The target is an oxidative damage protection protein from Endozoicomonas, and the sequence used here may be one domain of it. The site is largely helical, with strand and loop residues alongside, and it mixes aromatic side chains with lysines and acids. The binder is a nanobody (VHH) of 116 residues.

Target sequence: MTRMVHCVRLKKEAEGLMVPPLPGPKGQWVFENVSQEAWTEWQIHQTRLINEKHLNLMQPEARQYLTEQMDKYFKGEAVDAADGYVPETK

Starting nanobody: QVQLVESGGGLVRTGGSLRLSCAASGSISSDTINKWYRQAPGLQREWIATIYPNGETNYASSVEGRFTGSRENEETVYLYLNNLEPEDTAVYYCEVFDFETAEEYWGQGTQVTVSS

Co-folded model of the target and the binder:
Amino acid sequence: MTRMVHCVRLKKEAEGLMVPPLPGPKGQWVFENVSQEAWTEWQIHQTRLINEKHLNLMQPEARQYLTEQMDKYFKGEAVDAADGYVPETK
Amino acid sequence: QVQLVESGGGLVRTGGSLRLSCAASGSISSDTINKWYRQAPGLQREWIATIYPNGETNYASSVEGRFTGSRENEETVYLYLNNLEPEDTAVYYCEVFDFETAEEYWGQGTQVTVSS
Repeated sequence: MTRMVHCVRLKKEAEGLMVPPLPGPKGQWVFENVSQEAWTEWQIHQTRLINEKHLNLMQPEARQYLTEQMDKYFKGEAVDAADGYVPETK
Repeated sequence: QVQLVESGGGLVRTGGSLRLSCAASGSISSDTINKWYRQAPGLQREWIATIYPNGETNYASSVEGRFTGSRENEETVYLYLNNLEPEDTAVYYCEVFDFETAEEYWGQGTQVTVSS
């Protein structure tokens, strides 16, 4: 059966992840509280941030920045836009 | 060391009201999500309310319209229980996840008993 969670980002019951997506207590919290849909949306946005801001993931400050943006995302707060992103029209 | 303490439970008649409080003893950040759960004997624990850092709230359908959560400050949240029914009888728990420390805290629970 599909595992359902009350997704804090979507504010509704939604299909959860199959496994914790991160190690440690935060990963377990995400597993219990964030849906697959919300996690996927975050992953897409994270990739945009990395690419548009030229983040070097070997640097601790880049990883810290991404963690802060992820936490904002889960709380429903505004996350940084990727620089140079222009939504396509038709 | 953070401890959560629920209070405000008790015995009330059908149709009655109670206010539960959940207070943190110790240092907790402003960057938290607070939740209320309940568990009746022999049943699984049920999520009933989420309170976000900005005070926004979200409720399970079983309690929406009757229960209201609110945040007083970083350390204290309330759950107002209105129009109580015997089916609301349970131990009510508060839970906090602190994003700054990545720590989860639970209270000991407070008993709510609704008599017909």

Residues are numbered sequentially along each chain, not by an antibody scheme. All structures and outcomes here are computed from predicted interfaces, and none is measured. Each step makes one or two replacements in the parent sequence, which is the best design so far.

Step 1 changes Asp31 to Asn and Ile33 to Met, both in the binder's CDR1. The pair is predicted to destabilize the complex severely. In the parent, Asp31 forms a salt bridge with the target's Lys75, though it also lies near the like-charged Glu77, and Ile33 rests against the target's Trp29 and Lys75. The variant cannot be placed reliably. Either the lost charge or the longer, more flexible methionine could be responsible.

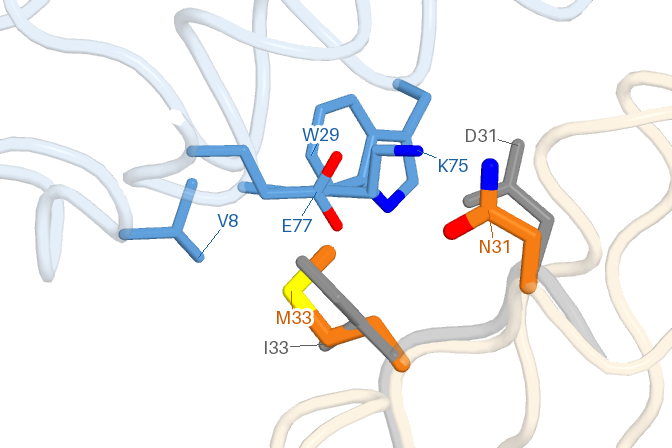
Asp31 to Asn and Ile33 to Met, laid onto the parent's pose near Trp29, Lys75 and Glu77, with old side chains gray, new ones orange and target residues blue. Here and below, any dashes link polar atoms that lie close in one sampled model; the text follows the consensus of the predictions, so the two can differ.

Step 2 takes Phe97 to Leu in CDR3, and the result is far inferior by the score. The phenylalanine lies against the target's Lys26 and Trp29, whereas the leucine variant has no dependable binding geometry. Leucine is still hydrophobic, so the missing feature is probably the broad, flat face of the ring.

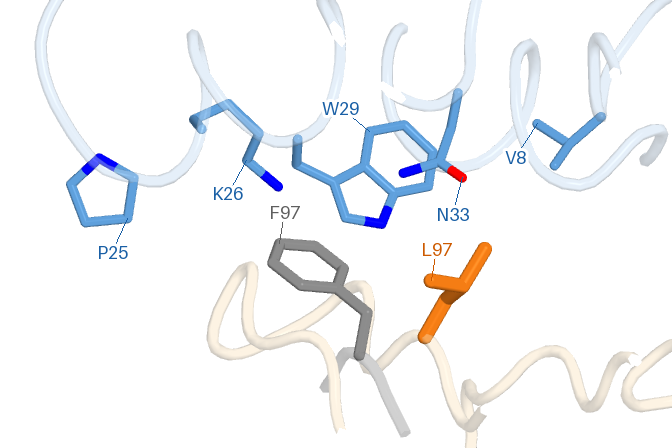
Phe97 to Leu, with the target's Pro25, Lys26 and Trp29.

In step 3, Asn58 to Ile in CDR2 accompanies Phe99 to Leu in CDR3. Together they are predicted to be very harmful. Asn58 hydrogen-bonds to the target's His6 and touches Lys11, while Phe99 sits among the target's Trp29, Asp71, Phe74 and Lys75. Isoleucine cannot make that side-chain bond and leucine offers less surface, but the resulting model is too uncertain to show which matters.

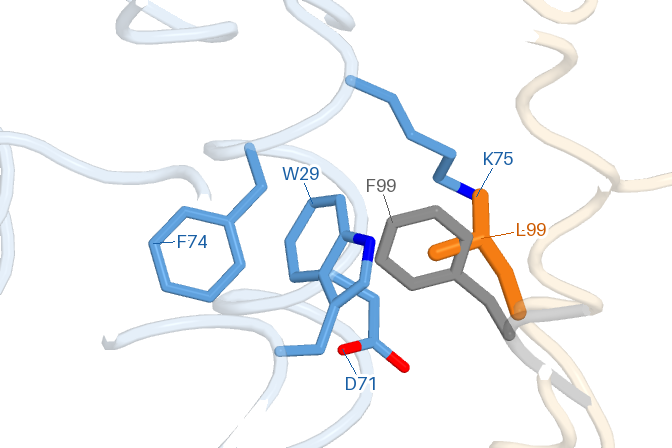
Phe99 to Leu, laid onto the parent's pose beside the target's Trp29, Asp71, Phe74 and Lys75.

Step 4 tries Phe99 to Tyr alone, which is predicted to destabilize the complex greatly. The ring's contacts with the target's Trp29, Asp71, Phe74 and Lys75 give way to an unsettled placement of the whole binder. Since only a hydroxyl is added, this pocket may lack either room or a suitable partner for a polar tip.

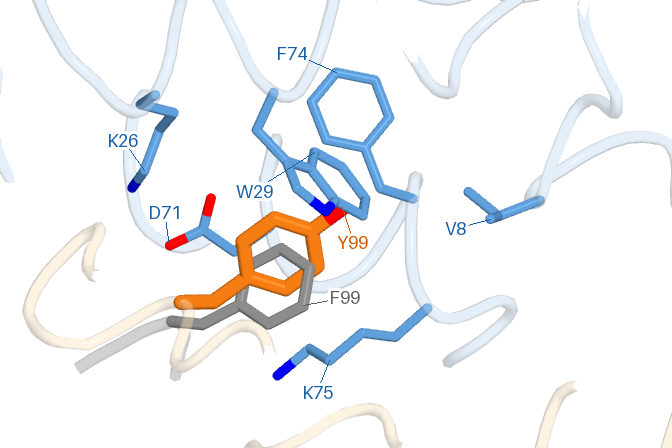
Phe99 to Tyr, laid onto the parent's pose among the target's Trp29, Asp71, Phe74 and Lys75.

Step 5, Tyr52 to Leu in CDR2, is predicted to be harmful. The tyrosine hydrogen-bonds to the backbone of the target's Val8 and packs against Val8 and Lys11. Leucine gives up all of this and touches Lys75 instead, while the binder's Asn54 picks up a hydrogen bond to the backbone of the target's Gly76. These new contacts apparently do not repay the loss of a ring that reaches Val8 and Lys11.

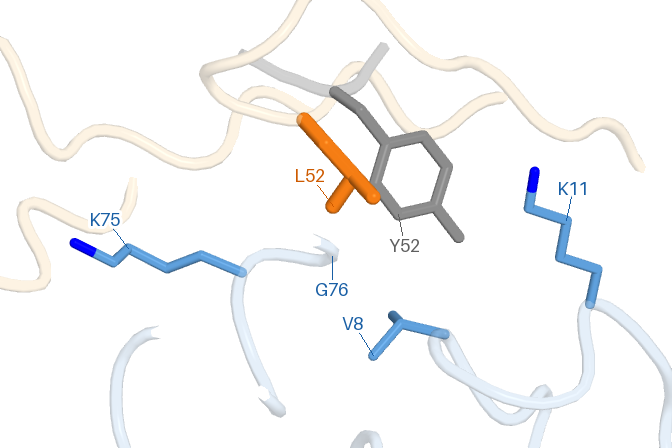
Tyr52 to Leu, with the target's Val8, Lys11, Lys75 and Gly76.

Step 6 changes Asn58 to Glu and is inferior by the score. Glutamate keeps the hydrogen bond to the target's His6 and the contact with Lys11, and even adds packing against His6, so the contacts do not explain the decline. No salt bridge to Lys11 appears, and one possibility is that the new charge sheds water without enough in return.

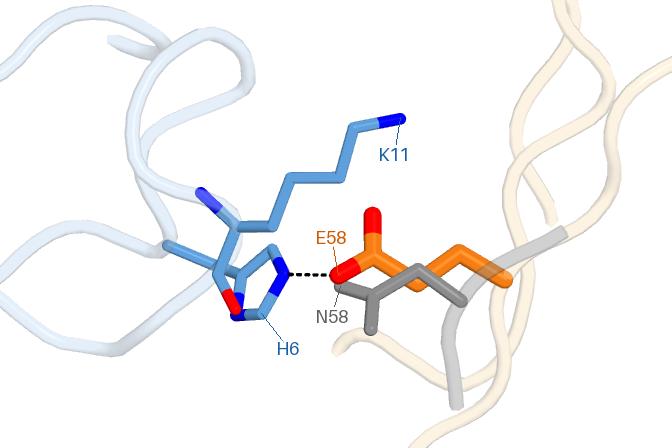
Asn58 to Glu, beside the target's His6 and Lys11.

Step 7 combines Asn58 to Ser with Phe97 to Glu. The prediction is a strongly destabilized complex, with no trustworthy arrangement of the two chains. Serine may be too short to reach the target's His6 as asparagine does, and glutamate puts a charge where a ring covered the target's Lys26 and Trp29. The leucine result makes position 97 a plausible culprit, although the two effects are not separated.

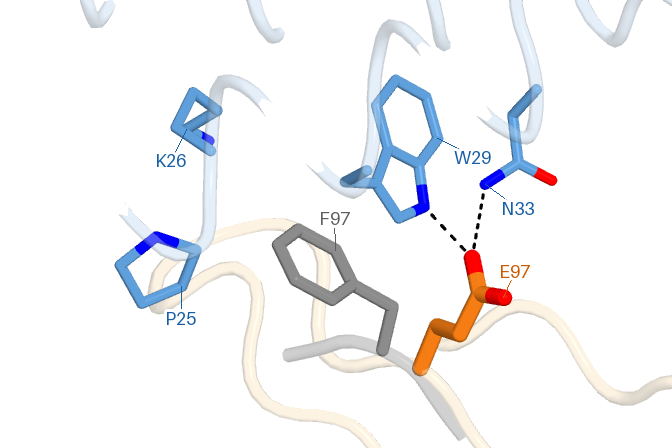
Phe97 to Glu, with the target's Pro25, Lys26 and Trp29.

Asn58 to Tyr and the CDR3 replacement Glu104 to Ser make up step 8, which scores as far inferior to the parent. Glu104 has no consistent target contact at this stage, while Asn58 engages the target's His6 and Lys11. The variant's position on the target is uncertain. A bulky ring might crowd His6, but an indirect effect of Ser104 on its loop cannot be excluded.

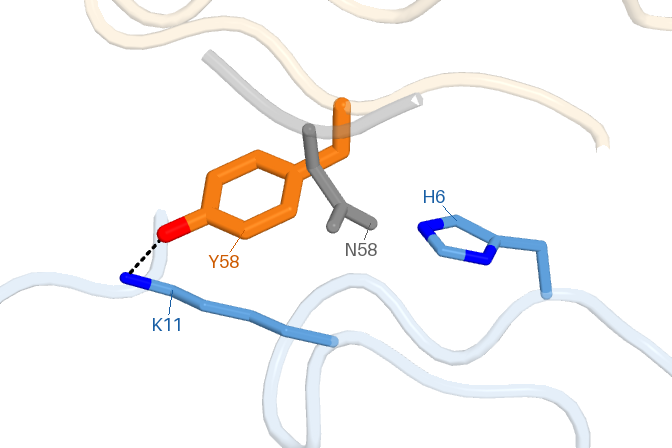
Asn58 to Tyr, near the target's His6 and Lys11.

Step 9 is Asp31 to Tyr, and it is predicted to do great harm. Removing the acid would relieve any repulsion from the target's Glu77, but it also forfeits the salt bridge to Lys75, and no convincing complex emerges. A small side chain able to pair with that lysine seems to suit this spot much better than a large ring.

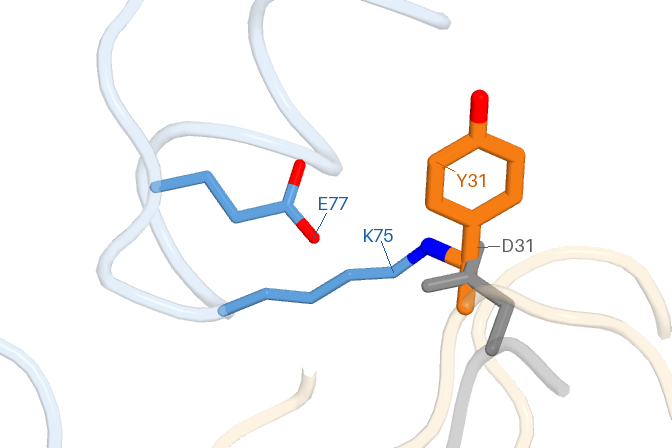
Asp31 to Tyr, near the target's Lys75 and Glu77.

With step 10, Phe99 to Val, the complex is predicted to be heavily destabilized. A short, branched side chain is unlikely to span the target's Trp29, Asp71, Phe74 and Lys75 as phenylalanine does, and the binder finds no clear seat. Taken with the tyrosine result, this suggests a pocket that is particular about both size and polarity.

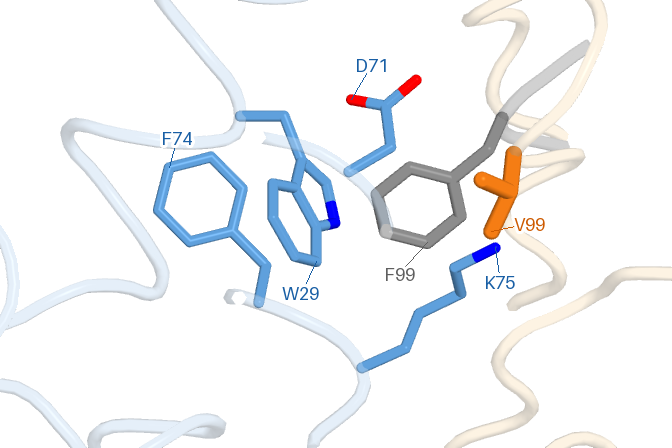
Phe99 to Val, laid onto the parent's pose by the target's Trp29, Asp71, Phe74 and Lys75.

Step 11 pairs Asp31 to Asn with Ile33 to Val, a combination predicted to be harmful. Asn31 still touches the target's Lys75, but a hydrogen bond replaces the salt bridge. Val33 keeps the contacts with the target's Trp29 and Lys75, and the binder's Phe97 gains one with Pro25. The cost could come from the neutral amide or from valine's smaller surface. This variant differs from that of step 1 only at position 33, so in the presence of Asn31, valine appears better tolerated than methionine.

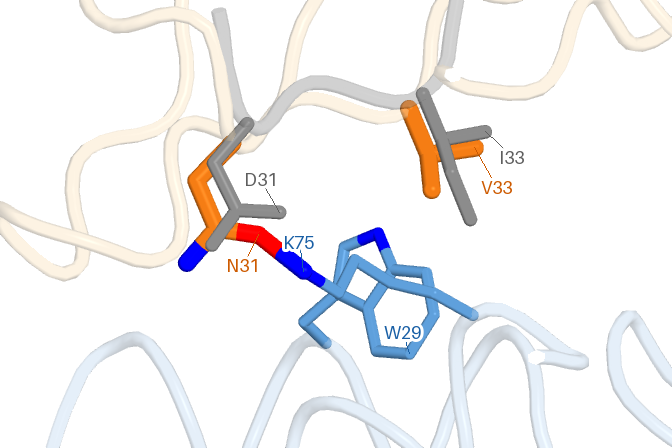
Asp31 to Asn and Ile33 to Val, against the target's Trp29 and Lys75.

Step 12 reverses a charge in CDR2, Glu56 to Arg, and is predicted to destabilize the complex. Glutamate forms a salt bridge with the target's Lys11, whereas arginine only grazes Gly76. Losing that ion pair, and bringing a positive charge toward a lysine, is the likely explanation.

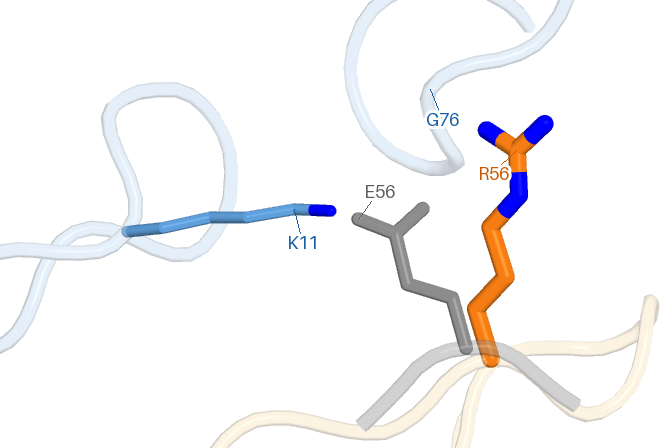
Glu56 to Arg, with the target's Lys11 and Gly76.

Step 13 introduces Lys35 to Arg in CDR1 along with Tyr52 to Arg. By the score, this variant is greatly inferior. In the parent, Lys35 hydrogen-bonds to the target's Asn33, and Tyr52 holds Val8 and Lys11. The variant has no reliable docked position. Arg52 could be repelled by the nearby target lysines and Arg35 could be too bulky, but neither is tested alone.

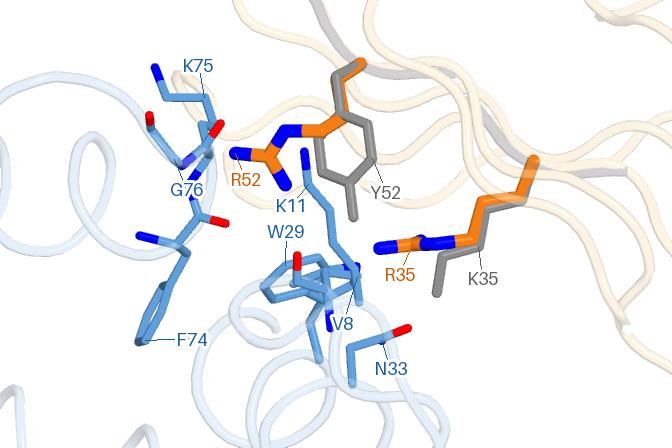
Tyr52 to Arg and Lys35 to Arg, laid onto the parent's pose near the target's Val8, Lys11 and Asn33.

In step 14, the replacements are Tyr52 to Phe and Phe97 to Met, and their joint effect is predicted to be harmful. Phe52 still packs against the target's Val8 and Lys11 but has no hydroxyl for the backbone hydrogen bond. Met97 retains the contacts with the target's Lys26 and Trp29, perhaps because it can flex where leucine cannot, and the binder's Lys35 adds packing against the target's Asn33. The lost bond and the lost ring are both plausible costs.

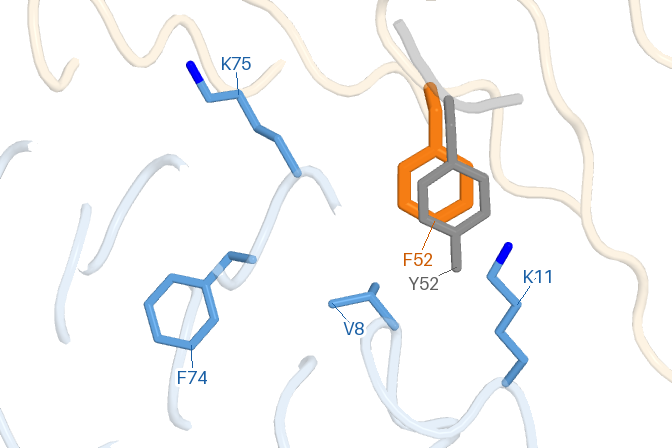
Tyr52 to Phe, beside the target's Val8 and Lys11.

Step 15, Phe97 to Tyr, is predicted to stabilize the complex. The ring stays against the target's Trp29, though the contact with Lys26 drops out of this model. No new hydrogen bond appears, so the contacts leave the gain unexplained. Position 97 seems to favor an aromatic ring and, unlike position 99, to have room for a hydroxyl. Tyr97 is carried forward in the new parent sequence.

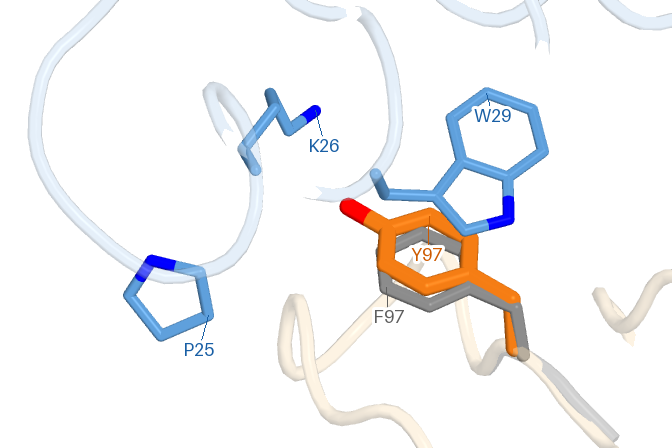
Phe97 to Tyr, with the target's Pro25, Lys26 and Trp29.

Step 16 changes the binder's Asn34 to Thr in CDR1 and is predicted to be harmless, scoring about level with the parent. Neither side chain makes a lasting contact with the target, which fits the lack of effect. Elsewhere, Phe99 loses its contact with the target's Phe74 at no evident cost. The parent keeps Asn34.

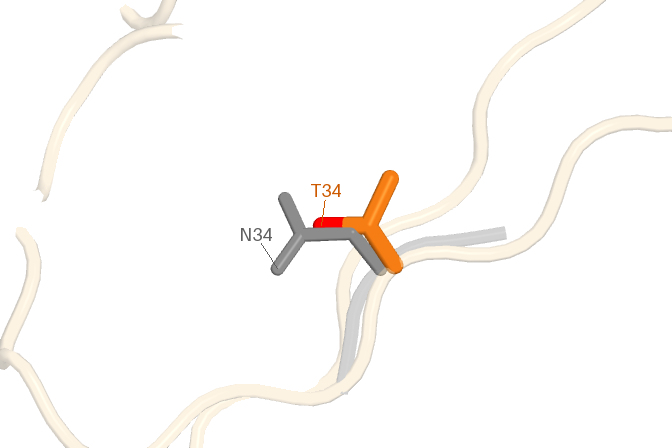
Asn34 to Thr, with no target residue close enough to be drawn.

Step 17 takes Asn54 to Lys in CDR2, and the variant is superior by the score. Asparagine has no regular target partner here, while lysine reaches the target's Glu77. The contact is packing rather than a salt bridge, although attraction between the opposite charges may contribute. The gain comes even as Tyr52 loses its packing against the target's Val8 and Phe99 loses that against Phe74. Lys54 joins Tyr97 in the parent sequence.

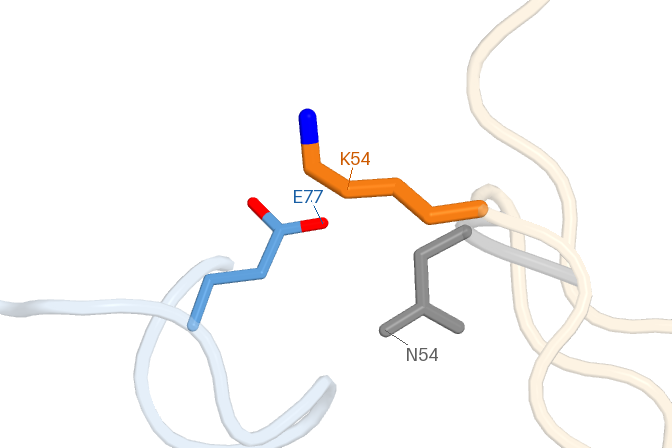
Asn54 to Lys, near the target's Glu77.

Step 18 makes two CDR1 replacements, Thr32 to Val and Lys35 to Gln, which together are predicted to be helpful. Position 32 has no stable target contact before or after, and Gln35 preserves the hydrogen bond to the target's Asn33. Around them, the binder's Glu95 gains a hydrogen bond to the target's Trp29, Tyr52 regains Val8 and Phe99 regains Phe74, while Asn58 loses its contact with Lys11. A neutral amide may let the neighbors settle more closely, or valine may steady the loop, so neither replacement can take the credit alone. Both enter the parent sequence.

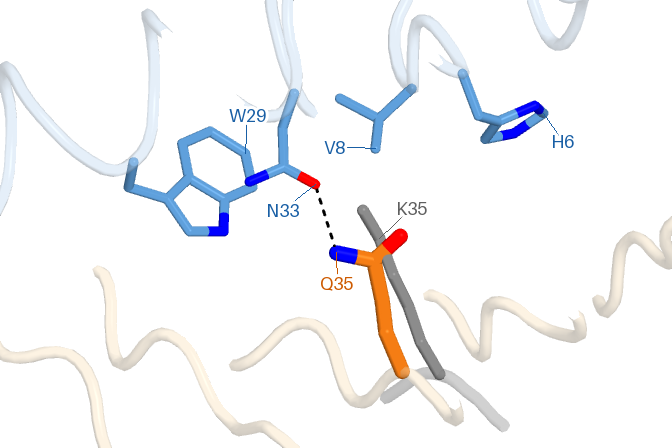
Lys35 to Gln, with the target's Trp29 and Asn33.

Step 19 tests Asp31 to Arg, which is predicted to destabilize the complex sharply. Aspartate packs against the target's Lys75 and forms a salt bridge with it, while the arginine variant cannot be positioned with confidence. A long, positive side chain facing that lysine probably outweighs any attraction to the target's Glu77. Asp31 stays.

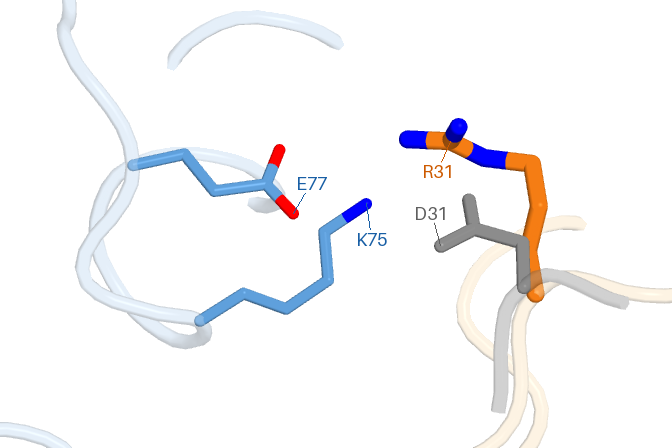
Asp31 to Arg, laid onto the parent's pose near the target's Lys75 and Glu77.

The best design overall is the one from step 18, carrying Thr32 to Val, Lys35 to Gln, Asn54 to Lys and Phe97 to Tyr. It is far superior to the starting nanobody by the score, and its interface is predicted with confidence.

Final nanobody: QVQLVESGGGLVRTGGSLRLSCAASGSISSDVINQWYRQAPGLQREWIATIYPKGETNYASSVEGRFTGSRENEETVYLYLNNLEPEDTAVYYCEVYDFETAEEYWGQGTQVTVSS

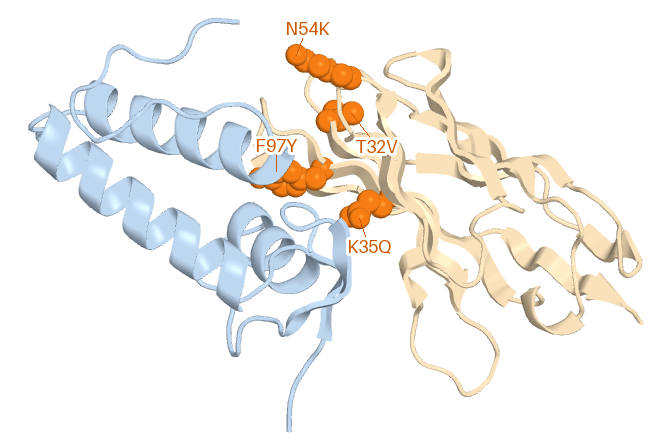
The whole final complex, with the target pale blue, the binder pale orange and the side chains that differ from the start as orange spheres.

The predictions favor a binder that surrounds the target's Trp29 and Lys75. Phenylalanine is preferred at binder position 99, against Trp29, Asp71, Phe74 and Lys75, and tyrosine at 97, which in the final model touches both Lys26 and Trp29. The binder's Ile33 and Glu104 also pack against Trp29, although Glu104 lies near the like-charged Glu32 of the target, and Glu95 adds a hydrogen bond to the tryptophan. The target's Lys75 is best met by aspartate at 31, with the binder's Pro53 alongside.

Around this core, the models favor tyrosine at 52 for the backbone of the target's Val8, and asparagine at 58 for His6, which the framework residue Trp47 also touches. The binder's Gln35, introduced together with Val32, joins the framework residue Tyr37 in hydrogen-bonding to the target's Asn33. Lysine is favored at 54 and glutamate over arginine at 56, though neither holds a steady contact in the final model. The predictions argue against replacing the rings at 52, 97 and 99 with aliphatic side chains, adding a hydroxyl at 99, putting a bulky residue at 31, or pointing arginine toward the target's Lys11 and Lys75.